A surface rich in lysines and amides poses an awkward problem: its polar groups are comfortable in water, and a binder must compensate for any that it buries. The target here, a staphylococcal accessory regulator family protein, presented such a surface, mostly on helices, to a nanobody. All structures and outcomes below were computed, and none was tested by experiment.

Target sequence: MNNHFEMETEAIFFYESNRKRIISELKKQHGLKLNDILFLYHLKTTNSRRISLHKVKQSIDFSLMEIHKSLTALTEKNIIGKERSTEDERKVFITIDDEQAKNMQQLLDNFNQIQKDILQ

Starting nanobody: QVQLVETGGGLVQPGGSLRLSCTASGFTFSDFYMRWVRQAPGKGLEWLSGINSKGFLKTYADSVKGRFTISRDNAKNTLYLQMNSLQPDDTAVYFCAAFDAGGGGGGGGGGGNGYWGQGTQVTVSS

Numbering runs sequentially along each chain rather than by an antibody scheme. At the start, binder Asp31, Phe32 and Tyr33 in CDR1 and Phe99 in CDR3 gathered around target Lys28. CDR2 met target Gln29, His30, Lys77 and Ile79, and the helix bearing Asn103, Gln106 and Leu107. Each mutant was compared with the baseline, the best design up to that point.

When binder Tyr33 to Trp and Phe56 to Tyr were introduced together, the predicted verdict for binding was impairment. Tyr33 had hydrogen-bonded to target Lys28 and Lys77 and rested on His30 and Gly31, while Phe56 had covered target Asn103, Gln106 and Leu107. The mutant could not be placed reliably, and neither enlarged ring could be blamed separately.

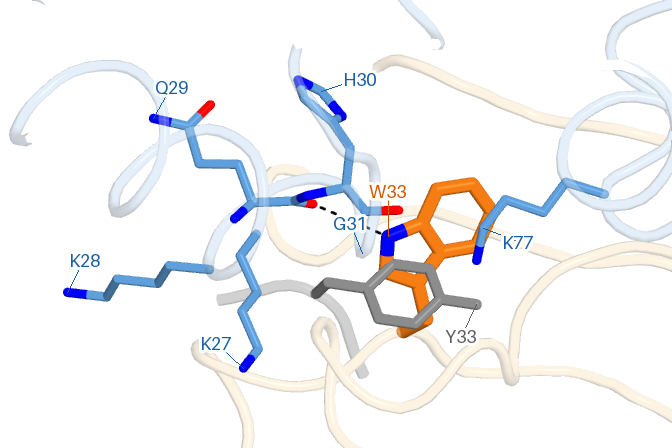
Tyr33 to Trp near target His30, Gly31 and Lys77, with the old side chain gray, the new one orange and target residues blue. Dashes in these pictures mark polar contacts in a single prediction; the text goes by what most predictions agree on, which may be fewer bonds.

Against the target, the binder's Asn52 to Asp mutant was predicted to perform worse than the baseline. Asn52 had touched and hydrogen-bonded to target His30, and with Asp no dependable pose emerged. Since the two side chains are similar in size, the added charge or lost hydrogen-bond donor was the likely cause.

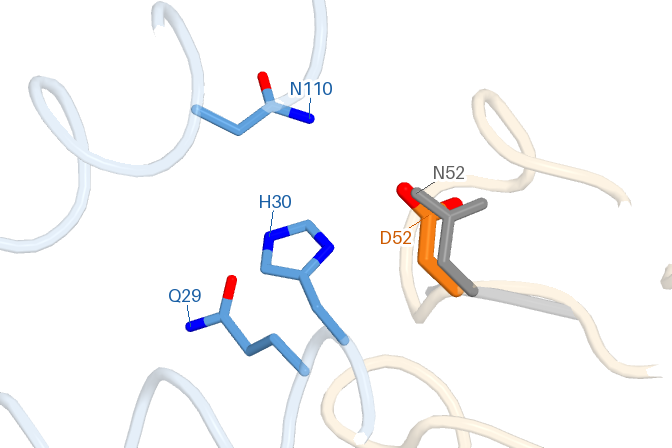
Asn52 to Asp beside target Gln29, His30 and Asn110.

Asn113 to Ser, in the binder's CDR3, likely left complex formation unaffected. Neither residue made a lasting contact with the target, so there was probably little to gain or lose. Asn113 was retained.

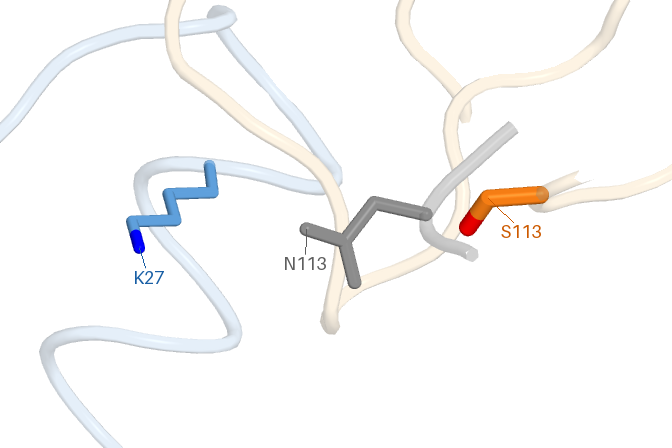
Asn113 to Ser, with target Lys27.

Phe56 to Gln, in CDR2, was predicted to render the binder more potent at binding the target. The ring's packing on target Asn103, Gln106 and Leu107 gave way to a glancing contact with Gln106, and the nanobody shifted. Binder Trp47 now met target Lys77, binder Leu57 exchanged target Ile79 for Gln106, and binder Thr59 traded packing on Lys77 for a hydrogen bond to its backbone. Binder Asn52 lost its hydrogen bond to target His30. The benefit probably came from this reseating as a whole, and the mutant became the baseline.

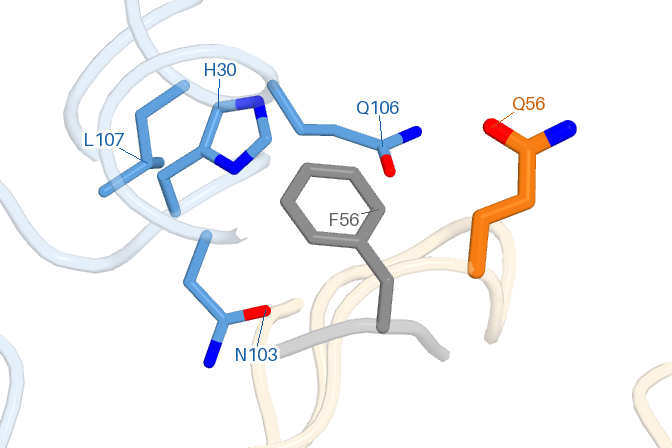
Phe56 to Gln near target Asn103, Gln106 and Leu107.

The computed outcome of binder Asn52 to Arg for engagement of the target was a large loss. Asn52 had still leaned on target His30, whereas the mutant had no credible pose. A long, charged side chain probably could not be accommodated there.

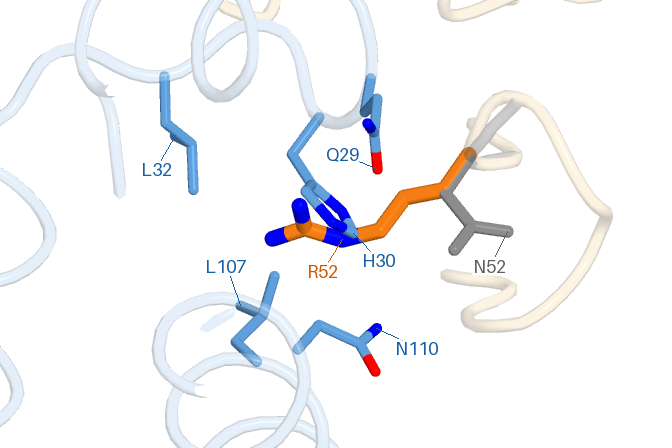
Asn52 to Arg, laid onto the baseline pose, with target His30, Leu107 and Asn110.

With Asp100 to Trp and Gly103 to Leu introduced into CDR3, the predicted verdict was severe impairment. Binder Asp100 had formed a salt bridge with target Lys77, while Gly103 had no regular partner. No reliable complex was obtained. Loss of the charge pair was a plausible cause, but so was added bulk at either position.

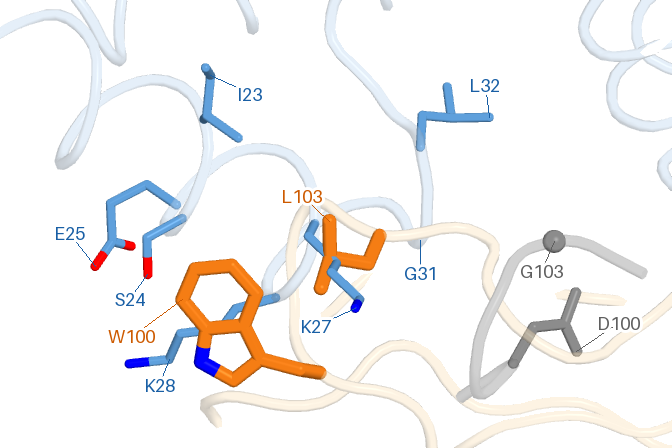
Asp100 to Trp and Gly103 to Leu, laid onto the baseline pose, with target Ser24, Lys27 and Lys28.

The binder's Phe32 to Leu mutant performed worse than the baseline in the prediction. The CDR1 ring had lain against target Lys28, which leucine only grazed, and neighboring binder Asp31 lost its salt bridge to that lysine. In this setting, the ring may have helped to hold the charge pair in place.

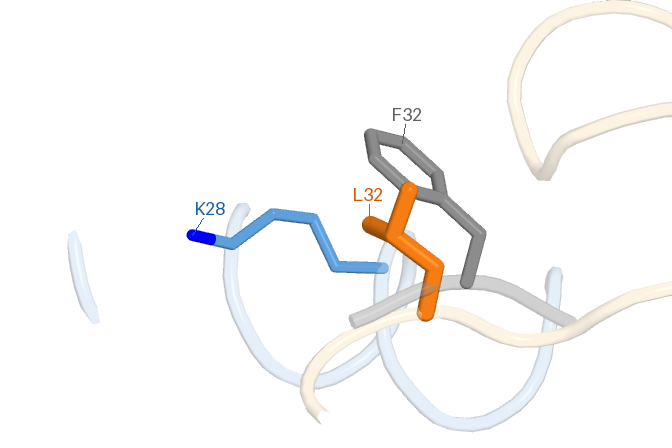
Phe32 to Leu beside target Lys28.

Gly102 to Pro, in CDR3, was predicted to disfavor complex formation strongly. The glycine had merely brushed target Lys33, so lost contact hardly explained why the mutant lacked a convincing pose. Proline restricts the backbone and may have excluded a loop shape that glycine allowed.

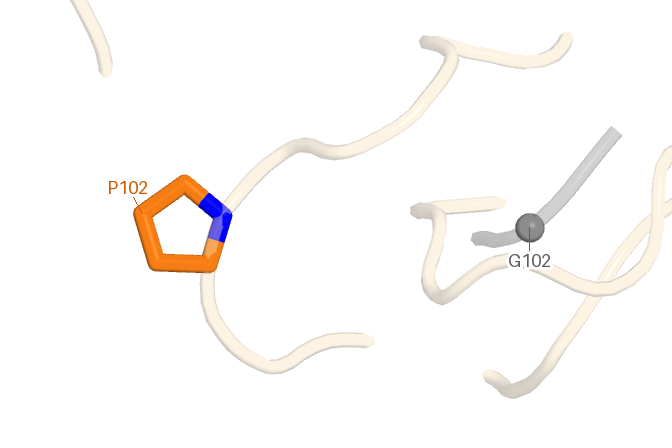
Gly102 to Pro, laid onto the baseline pose, with no target residue near enough to draw.

Ala101 to Pro, in the same loop, rendered the modelled binder less potent at binding than the baseline. A faint contact with target Lys27 disappeared, proline found no stable partner, and the pose moved. Backbone restriction was again a reasonable inference.

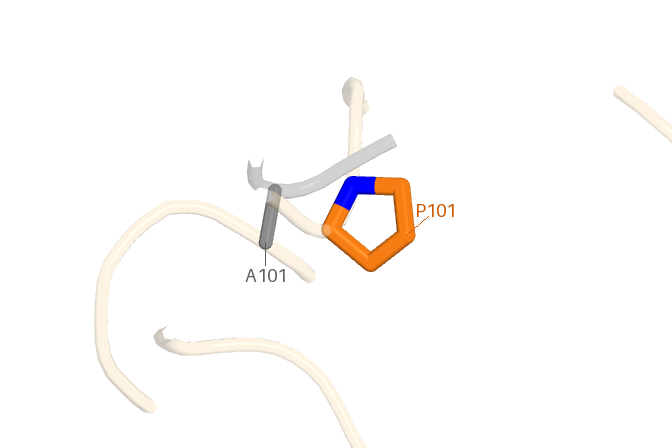
Ala101 to Pro, with no target residue near enough to draw.

For binder Asp100 to Gly combined with Gly103 to Tyr, the predicted outcome was a large loss of engagement. The acid that had paired with target Lys77 was gone, a ring replaced a glycine that had no steady contact, and the binder could not be positioned with confidence. Both mutants at these positions removed the charge while enlarging residue 103, so the two effects remained entangled.

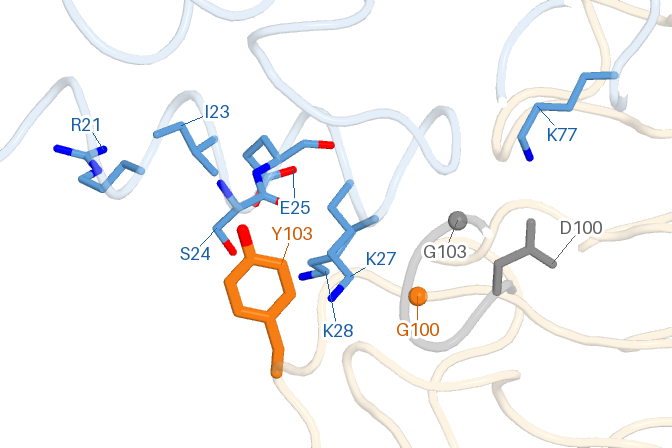
Asp100 to Gly and Gly103 to Tyr, laid onto the baseline pose, with target Lys27, Lys28 and Lys77.

When binder Thr59 to Met and Phe99 to Glu were introduced, the predicted verdict was improvement. Thr59 had hydrogen-bonded to the backbone of target Lys77, whereas the longer, nonpolar methionine reached target Ile79, Asn103 and Leu107. Binder Glu99 preserved phenylalanine's packing on target Lys27, added a salt bridge to it, and also touched Gly31. Each edit appeared to suit its surroundings, although their contributions were not separated. Both entered the baseline.

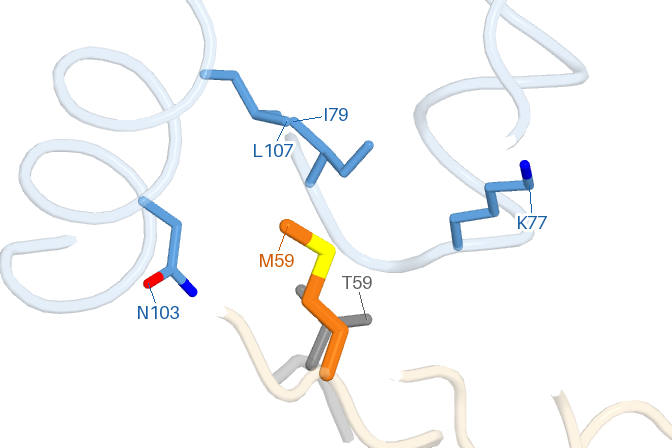
Thr59 to Met among target Lys77, Ile79, Asn103 and Leu107.

Against the target, the binder carrying Phe32 to Tyr and Asn52 to Phe was predicted to perform far worse than the baseline. Tyr32 stayed on target Lys28, and Phe52 added target Leu107 and Asn110 to the existing His30 contact. Binder Gln56 gained a backbone hydrogen bond to target Gln106, while binder Met59 lost target Asn103. These contacts did not explain so large a decline, although the other replacements for Asn52 had also fared poorly.

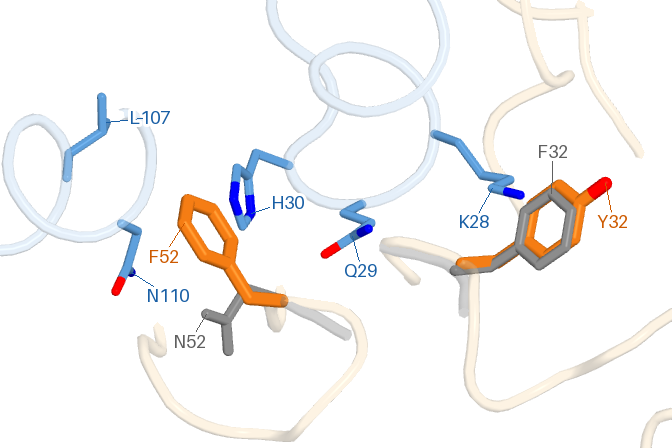
Phe32 to Tyr and Asn52 to Phe, with target Lys28, His30, Leu107 and Asn110.

Binder Ser53 to Ala together with Glu99 to Ser likely disfavored complex formation. Ala53 preserved both the packing and the backbone hydrogen bond with target Gln29. Ser99, however, only skimmed target Lys27 and Lys28, giving up the salt bridge and the Gly31 contact. Binder Met59 and Ala101 also parted from target Asn103 and Lys28, respectively. The contacts pointed to the missing glutamate as the likelier cause.

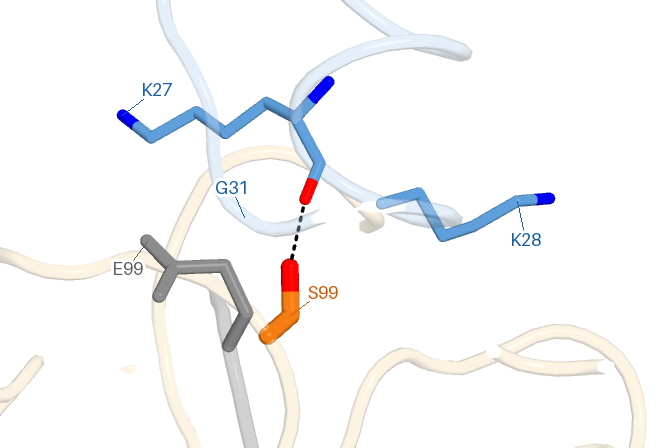
Binder Glu99 to Ser near target Lys27, Lys28 and Gly31.

Phe32 to Leu with Ser53 to Ala was predicted to make the binder more potent at binding, and both edits joined the baseline. Leu32 rested on target Lys28 as the ring had, and Ala53 held target Gln29 as serine had, so the contacts left the gain unexplained. The same leucine had been unfavorable before binder Met59 and Glu99 arrived, which suggested that its effect depended on the surrounding sequence.

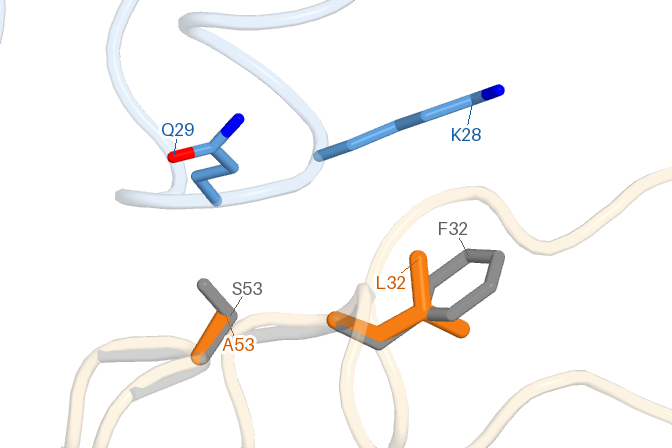
Phe32 to Leu and Ser53 to Ala beside target Lys28 and Gln29.

The computed outcome of reverting binder Ala53 to Ser was essentially no change, and alanine stayed. Both residues packed against target Gln29 and bonded to it backbone to backbone, which requires no hydroxyl. By isolating position 53, this mutant implied that Leu32 had supplied most of the preceding gain.

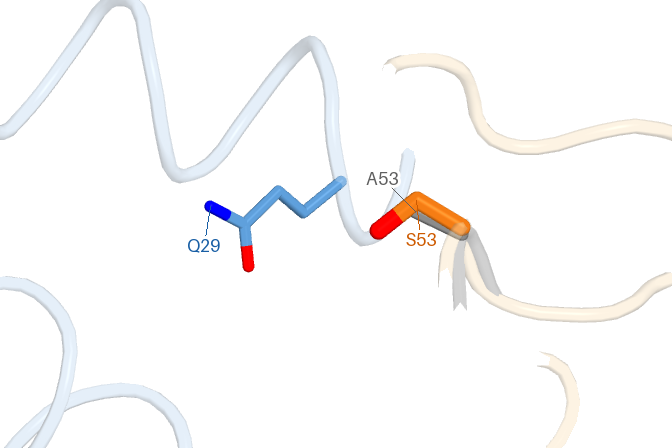
Ala53 to Ser beside target Gln29.

With Asp31 to Ile and Tyr33 to Asn introduced into CDR1, the predicted verdict was severe impairment. By then binder Asp31 made only marginal contact with target Lys28 and Gln29, whereas Tyr33 bonded to the Lys28 backbone and lay across target His30, Gly31 and Lys77. The mutant yielded no trustworthy pose. Loss of the ring was the stronger suspect, though the pairing prevented a firm assignment.

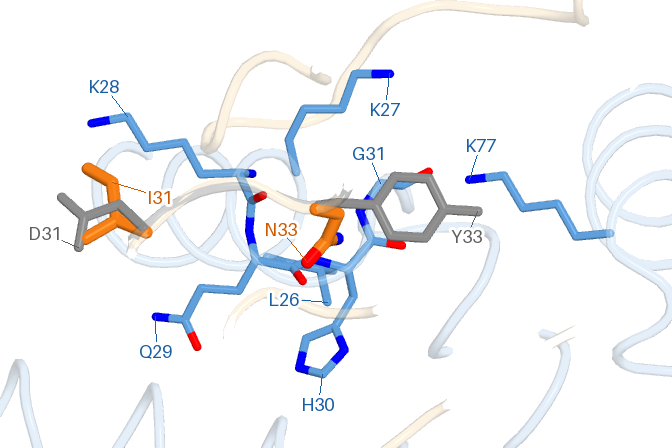
Asp31 to Ile and Tyr33 to Asn, laid onto the baseline pose, with target Lys28, Gln29, His30 and Lys77.

The binder's Tyr33 to Gln mutant was predicted to perform far worse than the baseline. Glutamine kept the backbone hydrogen bond to target Lys28 and touched Gln29 and His30, but no longer reached Gly31 or Lys77. The backbone bond alone was apparently insufficient, and the site seemed to need tyrosine's particular shape and reach.

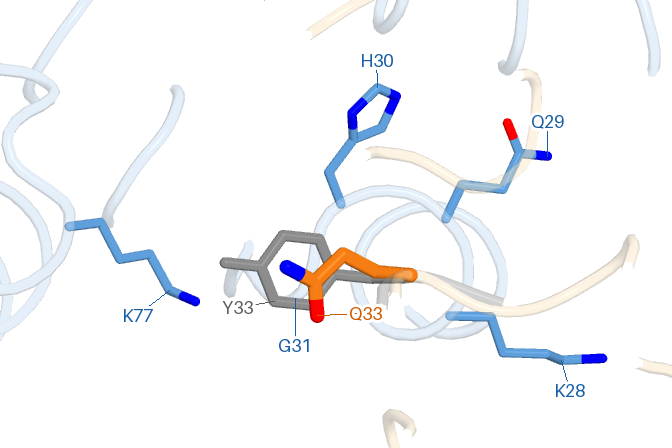
Tyr33 to Gln among target Lys28, Gln29, His30, Gly31 and Lys77.

The best design overall carried Phe32 to Leu, Ser53 to Ala, Phe56 to Gln, Thr59 to Met and Phe99 to Glu. It was predicted to bind far better than the starting nanobody, and its interface was modelled with confidence.

Final nanobody: QVQLVETGGGLVQPGGSLRLSCTASGFTFSDLYMRWVRQAPGKGLEWLSGINAKGQLKMYADSVKGRFTISRDNAKNTLYLQMNSLQPDDTAVYFCAAEDAGGGGGGGGGGGNGYWGQGTQVTVSS

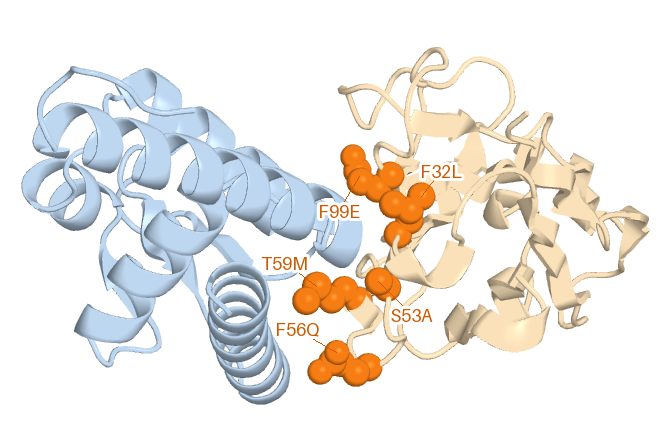
The final complex, with the target pale blue, the binder pale orange and side chains that differ from the start as orange spheres.

The predictions favored a binder that gripped the target from Lys27 to Gly31. They preferred tyrosine at binder position 33, spanning target His30, Gly31 and Lys77, and the small, neutral Asn52 against His30. Binder position 53 met target Gln29 equally well with alanine or serine, while position 32 suited a nonpolar side chain on target Lys28, with leucine preferred only in the later background. Glutamate at binder position 99, opposite target Lys27, was favored together with methionine at 59, on the hydrophobic patch of target Ile79 and Leu107.

At binder position 56, glutamine was preferred to phenylalanine and ultimately hydrogen-bonded to target Asn110, while binder Leu57 lay along the same helix. The framework added contacts that no edit tested: Trp47 against target Glu76 and Lys77, Tyr60 and Asp62 hydrogen-bonded to target Asn78, and Lys65 paired with the target's own Glu99. The binder changes that the predictions argued against were charge or bulk at 52, an amide in place of Tyr33, proline at 101 or 102, and removal of Asp100 combined with a large residue at 103.